The target was a GntR C-terminal domain-containing protein from Paenalcaligenes hominis, and the sequence used may represent just one of its domains. The site was a mostly helical patch, with a short connecting loop and many charged and polar side chains.

Target sequence: MPDAVILGSSPIDLMNARLVLEPAIAATAAMHASTQDIHSMQDLIERGRQAQTPQEWEHWDSALHQRIGDATHNQLLQYFYRVLSVARSQTEWGRLRQQTLNTKNQQLYSEQHAAILQAIQARAPQEAAECMRTHLHTVKRTLIDGIDL

The binder was an antibody Fv, made of heavy chain (HC) and light chain (LC) variable domains.

Starting design: VH: DVQLQESGPSLVKPSQTLSLTCSVTGDSITSKLWSWIRKFPGNRLEYMGYVSQSGTTTYNPSLKSRISITRDTSKNQYYLDLNSVTTEDTATYYCANLSYGYWGQGTLVTVSA VL: DIVLTQSPATLSVTPGNSVSLSCRASQSVESLVHWYQQKSHESPRLLIKAASTLDSGIPSRFSGSGSGTDFTLSINSVETEDFGMYFCQQRYEEITTFGGGTKLEIK

Here is the predicted structure of the unmutated complex.
């Protein structure tokens, strides 16, 4: 993948790509995640919940979404999410996260992460996709549109 | 206020198991990640591992075959067991939550014949 | 393992002067370096989070900077209570590591 294309993507383009791909990735993880995958996702959610800076939050949030991709046990889906992770590493995304993350929306995101994992643990692919979609819409509204929740 | 307090023996013989207790007050043991860290003579700090909110554990690979971290939610305590100790395990042992900056006072454990 | 190398090992300073302490990581850790102070017979005290964010209650004479592999803790106008050990820590990996420390002592 050309790095210039990925790193040149706007935060809006990144969120729209995530909305296309990540709900389906979560649904696939619900069908294929091992018990160990689920425990690892739970630990990553807890690290994010306890993050004391936007940089720590971003690190553990990205790790959680990658772990969900890994739980599909499909190398192409893992690779596609890794492309999104590279786009998330750009300075503009980090700056928006620093400007918008607060205790209230961090708590809400953590609750939404728990709901996604609960659907994956319950082997409910449609629910996992819907929980992920709801989460990503919340992120888009708070980070891109500036709506305070 | 959250407080952490280490307890256990100050002297352990080589080849035995070092066992320490961390008592937590002001918070539930199931609400956070809880760690063990040690400081060797000469001021080197080593992260040993943690027990998560769900009760799962992750250990420093250098200690994996010797370390066990457990908890008792009814006593609001978590524990360190380090097997087959040598004099190189002499250190001050801390319980901690690193995300919130909570540390116990530390307890010196000397391993000697 | 990510190795953190702190320099200098010992730094002697007259109160009122300013100092900078260095921490270098063996690979990029982004901004995920924390700084601690530890005085004799005390537990470590968190000073700086994620390279540059002061922890609550830490005096403004402390500041941090850096990203990637090179990080700096600065103390403007050192006070007598500032003497002790200073450690950096990477929070990039699940199993964290610490630097070897810098001893700040009175000149």

Residues are numbered sequentially along each chain shown, not by an antibody scheme. Every structure and binding outcome here came from computation, and none was measured. Each step was compared with the parent sequence, meaning the best design up to that point.

## Step 1: LC Glu30 to Tyr

With LC Glu30 changed to Tyr, the predicted grip on the target loosened greatly. The glutamate, in CDR-L1, had only grazed target His59, and the variant could not be placed on the target with confidence. So slight a contact did not explain so large a loss. Glutamate stayed.

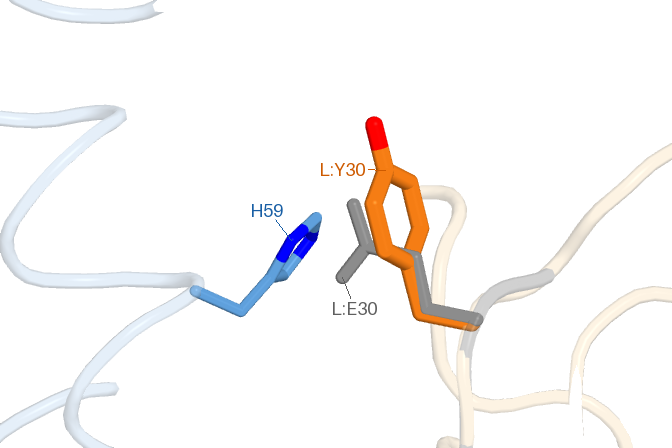
LC Glu30 to Tyr, laid onto the parent's pose, with the old side chain in gray, the new one in orange and target His59 in blue. Only one of the repeated predictions is pictured each time, with dashes for its possible hydrogen bonds; the text goes by what most predictions agree on, which may be fewer bonds.

## Step 2: HC Thr57 to Ala

HC Thr57 to Ala was predicted to make a tighter binder than the parent sequence. Neither residue at this CDR-H2 position kept a steady contact with the target. Elsewhere, HC Leu33 gained packing against target Glu46, while HC Thr56 lost its contact with target His39 and its hydrogen bond to target Asp43. The loop may have settled differently, though these contacts did not clearly explain the gain. The alanine was carried forward.

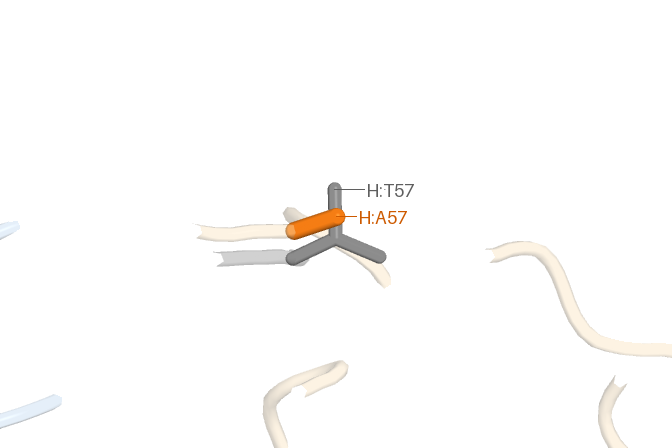
HC Thr57 to Ala, with no target residue near enough to be drawn.

## Step 3: HC Ser99 to His

Computed affinity after HC Ser99 to His stood far below that of the parent sequence. The small CDR-H3 serine had rested against target Gln50, whereas the histidine variant had no reliable bound arrangement. An imidazole ring may have been too bulky for this spot, and the substitution was dropped.

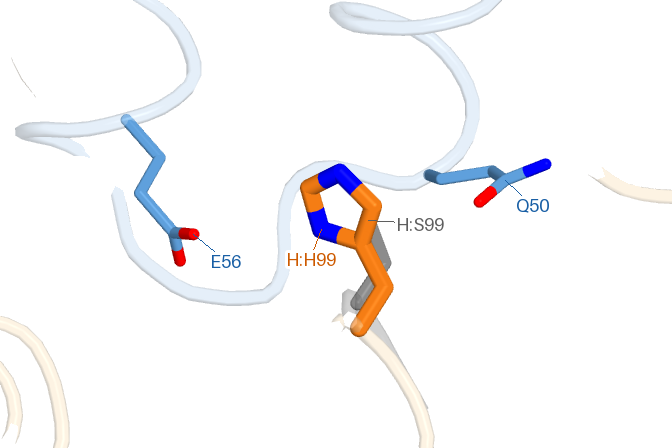
HC Ser99 to His, shown with target Gln50 and Glu56.

## Step 4: HC Tyr100 to Leu

The predicted outcome of HC Tyr100 to Leu was a large loss in target engagement. This CDR-H3 tyrosine had also lain against target Gln50, and with leucine no convincing complex emerged. A flat aromatic ring can cover a glutamine side chain in a way that a branched one cannot, which may have been the difference. Tyrosine was retained.

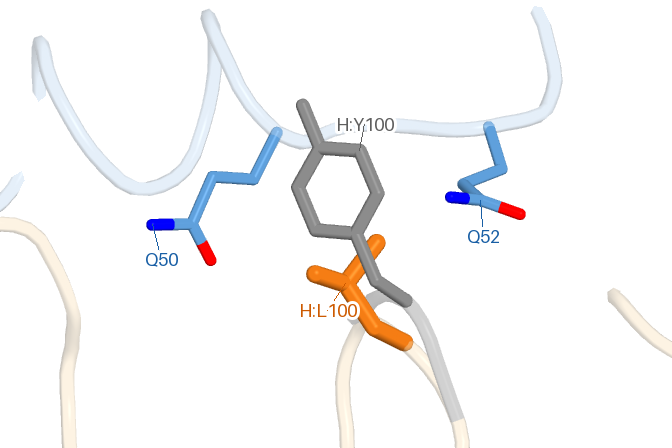
HC Tyr100 to Leu, shown with target Gln50 and Gln52.

## Step 5: LC Glu94 to Gln

According to the prediction, the LC Glu94 to Gln variant bound about as well as the parent sequence. Both residues, in CDR-L3, made a backbone hydrogen bond with target Arg47 and packed against target Arg47 and Trp60. Glutamine keeps the shape of glutamate without its charge, so the charge seemed to bring little net benefit, even beside an arginine. The parent sequence was unchanged.

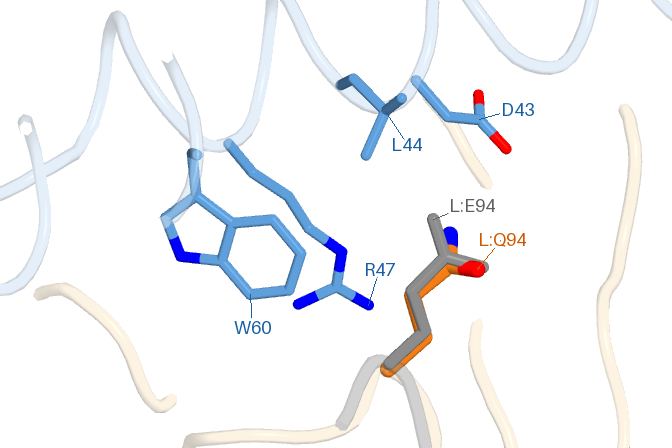
LC Glu94 to Gln, shown with target Asp43, Leu44, Arg47 and Trp60.

## Step 6: LC Ala50 to Thr and LC Glu94 to Thr

In the presence of LC Ala50 to Thr and LC Glu94 to Thr, modelled binding appeared enhanced. The CDR-L2 alanine had touched target Thr53 and Gln55. Threonine, which brings a hydroxyl and a little more bulk, kept those contacts, hydrogen-bonded to target Thr53 and reached target Glu56.

LC Thr94 preserved the backbone hydrogen bond with target Arg47 and the packing against Arg47 and Trp60, and HC Tyr50 gained packing against target Asp43. The new hydrogen bond was a plausible contributor, but neither substitution was tried alone. Both were carried forward.

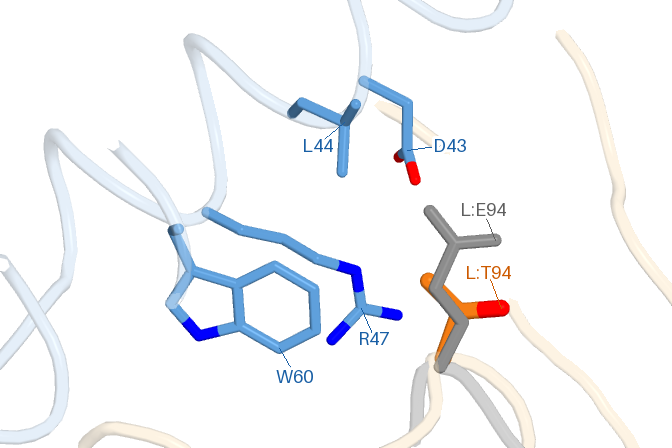
LC Glu94 to Thr, shown with target Asp43, Leu44, Arg47 and Trp60.

## Step 7: HC Ser99 to His in the new parent

When HC Ser99 to His was tried in the updated parent sequence, the predicted grip again loosened sharply. This time the contacts could be read. Histidine still touched target Gln50 and added a hydrogen bond to target Arg47 and a backbone hydrogen bond with target Gln52, but HC Asn97 lost its hydrogen bond to Gln50. The larger ring may have made its new contacts at the expense of the fit around that glutamine. Serine stayed.

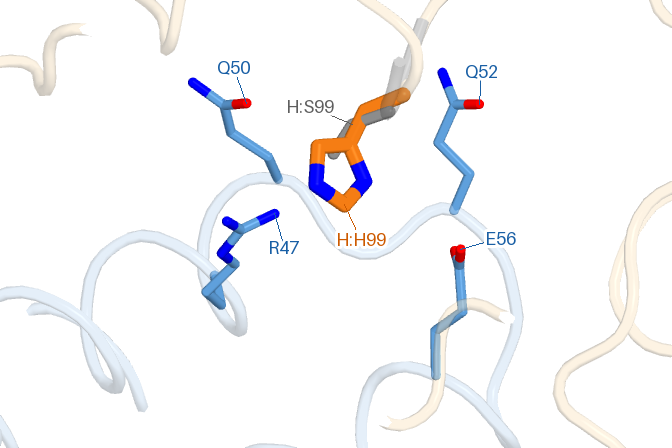
HC Ser99 to His, shown with target Arg47, Gln50, Gln52 and Glu56.

## Step 8: LC Ser31 to Thr

LC Ser31 to Thr was predicted to leave the binder neither appreciably tighter nor looser. Either residue at this CDR-L1 position only brushed target Gln55, so the extra methyl group apparently had little to act on. It was not adopted.

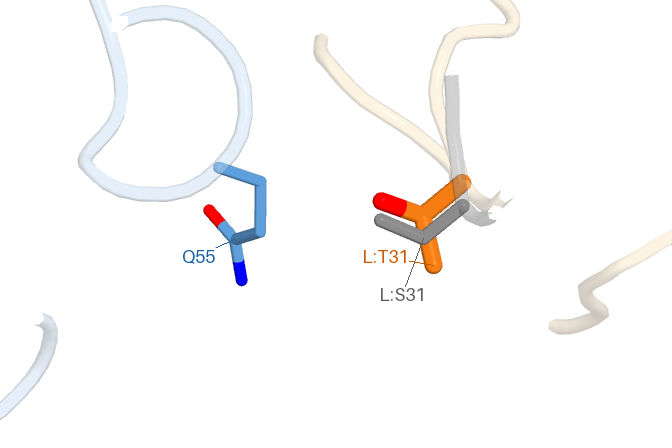
LC Ser31 to Thr, shown with target Gln55.

## Step 9: HC Asn97 to Lys

Expected affinity after HC Asn97 to Lys fell below that of the parent sequence. The CDR-H3 asparagine had hydrogen-bonded to target Gln50, while lysine found no lasting partner. Packing was also lost between HC Tyr50 and target Asp43, and between LC Thr94 and target Arg47 and Trp60. A long, charged chain seemed a poor stand-in for a short amide, and asparagine was kept.

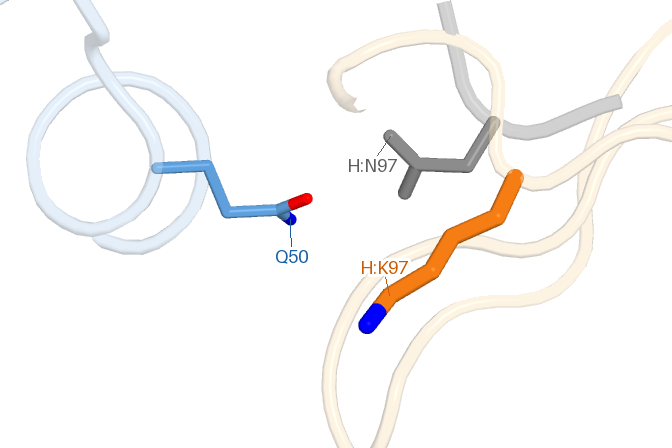
HC Asn97 to Lys, shown with target Gln50.

## Step 10: HC Tyr50 to Asn

For HC Tyr50 to Asn, the computed result was a large loss of engagement. The CDR-H2 tyrosine had hydrogen-bonded to target Asp43 and leaned against target Asp43 and Arg47. The variant gave no dependable model of the complex. Asparagine can form hydrogen bonds, but it was probably too short and polar to fill the space left by the ring. It was discarded.

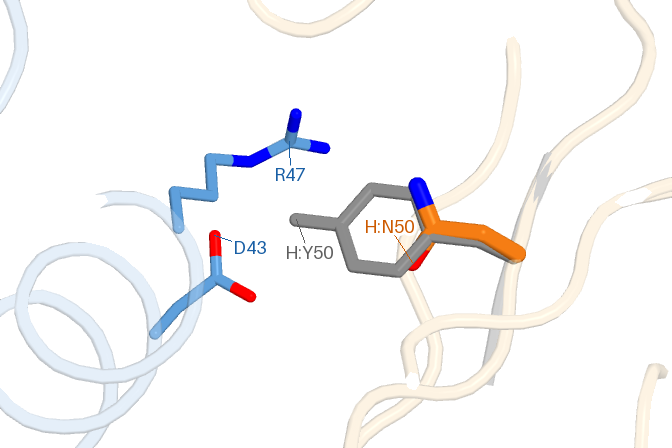
HC Tyr50 to Asn, laid onto the parent's pose, with target Asp43 and Arg47.

## Step 11: HC Ser31 to Val and LC Tyr92 to Gly

By the prediction, the variant with HC Ser31 to Val and LC Tyr92 to Gly bound worse than the parent sequence. HC position 31, in CDR-H1, had no consistent target contact before or after. In CDR-L3, glycine kept the backbone hydrogen bond with target His59 but lost the tyrosine's packing against it. The missing ring or a more flexible loop could explain the decline, although the valine could not be ruled out. Neither was kept.

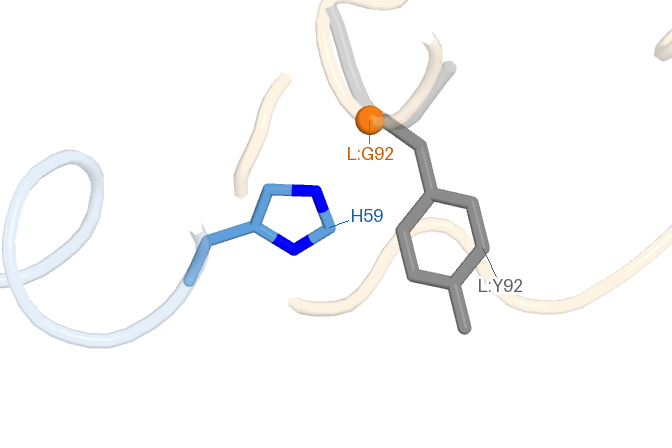
LC Tyr92 to Gly, shown with target His59.

## Step 12: HC Lys32 to Ser and LC Thr94 to Tyr

With HC Lys32 to Ser and LC Thr94 to Tyr together, modelled binding appeared greatly diminished. The CDR-H1 lysine had packed against target Gln50, which serine scarcely reached. LC Tyr94 kept the backbone hydrogen bond with target Arg47 and the contact with target Trp60, but traded packing against Arg47 for target Asp43 and Leu44.

HC Ser99 and LC Lys49 gained contacts with target Gln52. Meanwhile, HC Asn97 and HC Tyr100 both let go of target Gln50, and HC Tyr50 lost its packing against target Asp43. This suggested a shift away from Gln50, which either substitution might have caused. Both were dropped.

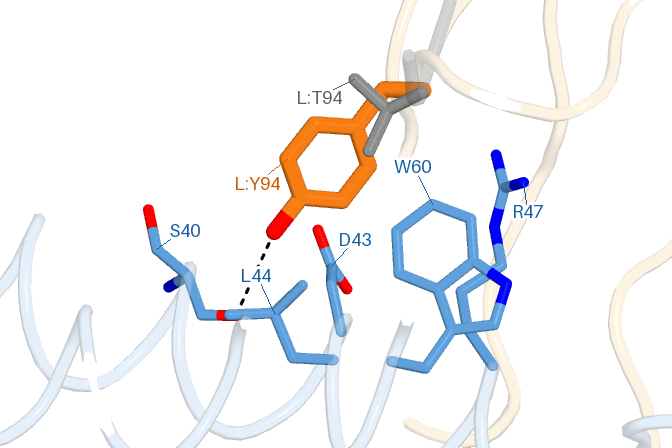
LC Thr94 to Tyr, shown with target Ser40, Asp43, Leu44, Arg47 and Trp60.

## Step 13: HC Tyr50 to Arg

The predicted grip of the HC Tyr50 to Arg variant loosened drastically. Tyrosine had contacted target Asp43 and Arg47, while arginine yielded no trustworthy placement. A positive charge might in principle pair with the aspartate, but it would also sit near the target's own arginine, in a space that may prefer nonpolar bulk. Tyrosine remained.

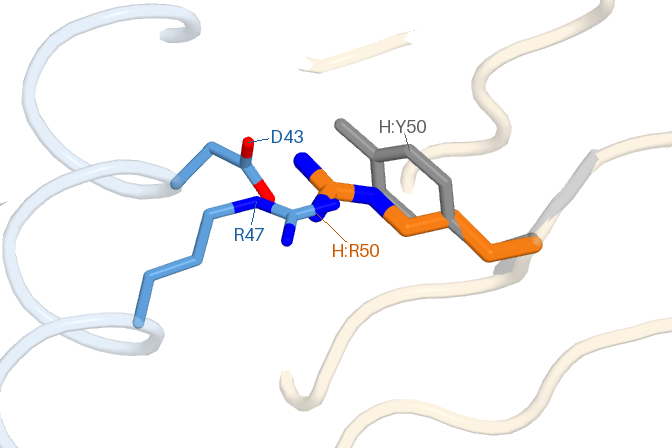
HC Tyr50 to Arg, laid onto the parent's pose, with target Asp43 and Arg47.

## Step 14: LC Arg91 to Glu

LC Arg91 to Glu was predicted to give a tighter binder than the parent sequence. The CDR-L3 arginine had formed a salt bridge with target Glu56. Glutamate put a like charge beside that residue, normally a penalty, yet it packed against target Glu56 and Trp60 and hydrogen-bonded to the tryptophan, whose ring NH is a natural partner for a carboxylate.

The neighbors also changed partners. LC His34 lost its hydrogen bond to target Glu56, while the framework residue LC Lys49 formed a salt bridge with Glu56 and packed against target Gln52. The replacement bridge and the added hold on Trp60 plausibly outweighed the repulsion. The glutamate was carried forward.

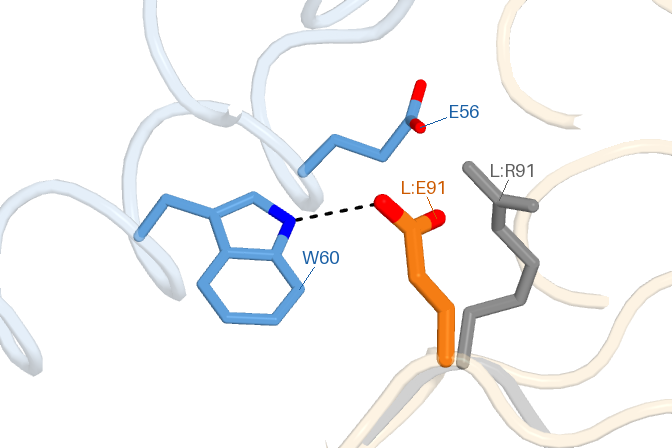
LC Arg91 to Glu, shown with target Glu56 and Trp60.

## Step 15: HC Ser99 to Asp and LC Leu54 to Pro

After HC Ser99 to Asp and LC Leu54 to Pro, computed affinity stood below that of the parent sequence. Aspartate kept the contact with target Gln50 but brought another negative charge near target Glu56. LC position 54, in CDR-L2, had no stable target contact in either form. Packing was lost between HC Leu33 and target Glu46, and between HC Tyr50 and target Asp43. Charge repulsion, a backbone constrained by proline, or both could have been responsible. The pair was set aside.

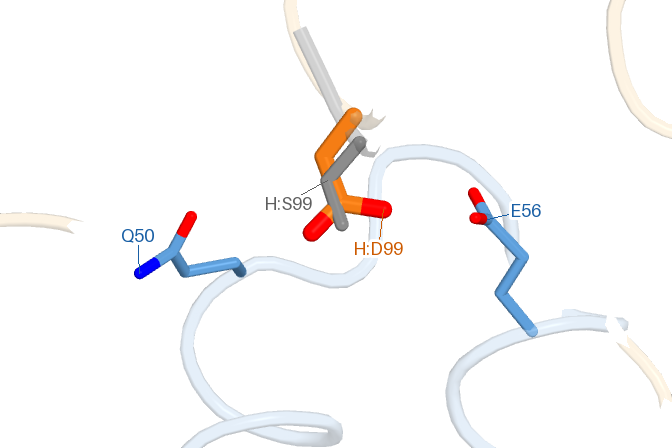
HC Ser99 to Asp, shown with target Gln50 and Glu56.

## Step 16: HC Tyr50 to Leu

HC Tyr50 to Leu brought essentially no change in predicted engagement. Leucine gave up the hydrogen bond and packing with target Asp43 and only skimmed target Arg47, so those tyrosine contacts seemed dispensable in this parent. Set beside asparagine and arginine, which were tried in an earlier parent, the result suggested that hydrophobic bulk mattered more than the hydroxyl. The parent sequence kept tyrosine.

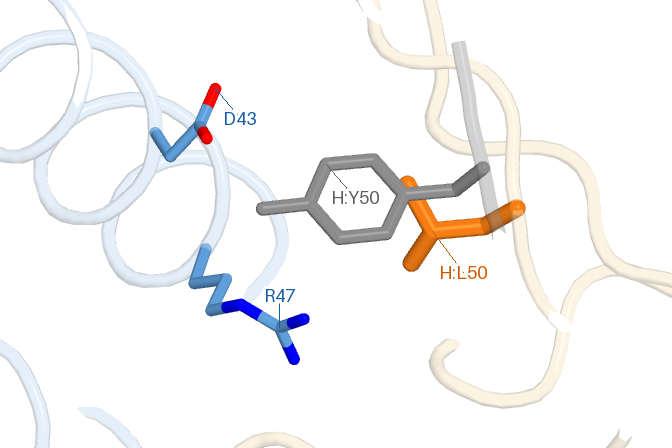
HC Tyr50 to Leu, shown with target Asp43 and Arg47.

## Step 17: HC Ser99 to Asn

According to the prediction, the HC Ser99 to Asn variant bound much like the parent sequence. Asparagine stayed against target Gln50 and added a hydrogen bond to target Glu56, while LC Lys49 lost its salt bridge to Glu56 and gained contact with target Thr53. At target Glu46, a backbone hydrogen bond with HC Ser54 appeared and the packing from HC Leu33 disappeared. These exchanges may have roughly cancelled, and serine was retained.

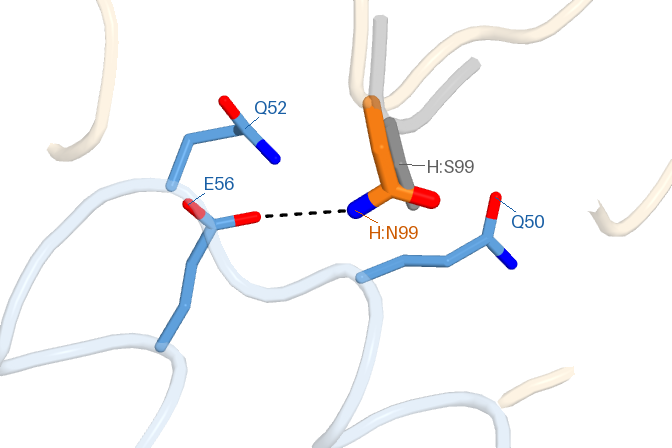
HC Ser99 to Asn, shown with target Gln50, Gln52 and Glu56.

## The final design

The best design was the one from step 14, carrying HC Thr57 to Ala, LC Ala50 to Thr, LC Arg91 to Glu and LC Glu94 to Thr. Its predicted binding was far better than that of the starting design, and its interface was modelled with confidence.

Final design: VH: DVQLQESGPSLVKPSQTLSLTCSVTGDSITSKLWSWIRKFPGNRLEYMGYVSQSGTATYNPSLKSRISITRDTSKNQYYLDLNSVTTEDTATYYCANLSYGYWGQGTLVTVSA VL: DIVLTQSPATLSVTPGNSVSLSCRASQSVESLVHWYQQKSHESPRLLIKTASTLDSGIPSRFSGSGSGTDFTLSINSVETEDFGMYFCQQEYETITTFGGGTKLEIK

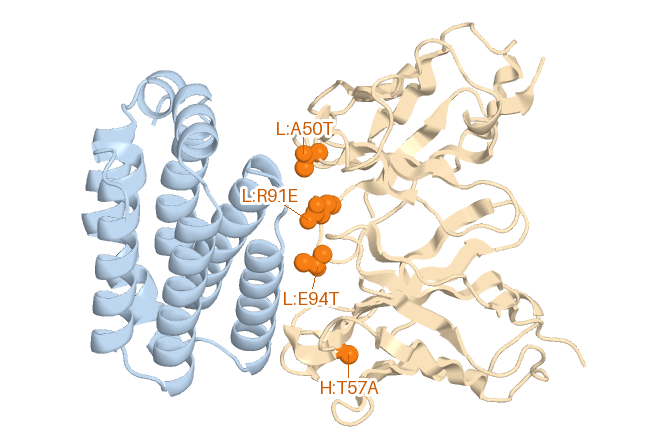
The whole final complex, with the target in pale blue, the binder in pale orange and the side chains that differ from the start as orange spheres.

## What this target wants from a binder

The predictions favored a close fit around target Gln50, with a hydrogen bond from the short amide of HC Asn97, an aromatic ring at HC position 100 and a small, neutral residue such as Ser or Asn at HC position 99. HC Lys32 and Leu33 completed that surface. Near target Asp43 and Arg47, they favored hydrophobic bulk at HC position 50, either Tyr or Leu. Away from direct contact, Ala was preferred to Thr at HC position 57.

On the light chain, the favored arrangement had LC Glu91 hydrogen-bonded to target Trp60, LC Lys49 paired with target Glu56, and LC Glu30 and Tyr92 holding target His59. Compact threonines at LC positions 50 and 94, against target Thr53 and Arg47 respectively, were favored as a pair.

The predictions argued against His at HC position 99, Lys at HC 97, Leu at HC 100, Asn or Arg at HC 50, and Tyr at LC 30. Asp at HC 99, Ser at HC 32, Gly at LC 92 and Tyr at LC 94 were also suspect, though each was seen only alongside a second substitution. Above all, they favored keeping the hydrogen bond from HC Asn97 to target Gln50: every variant seen to lose it was predicted to bind worse, whatever contacts it gained.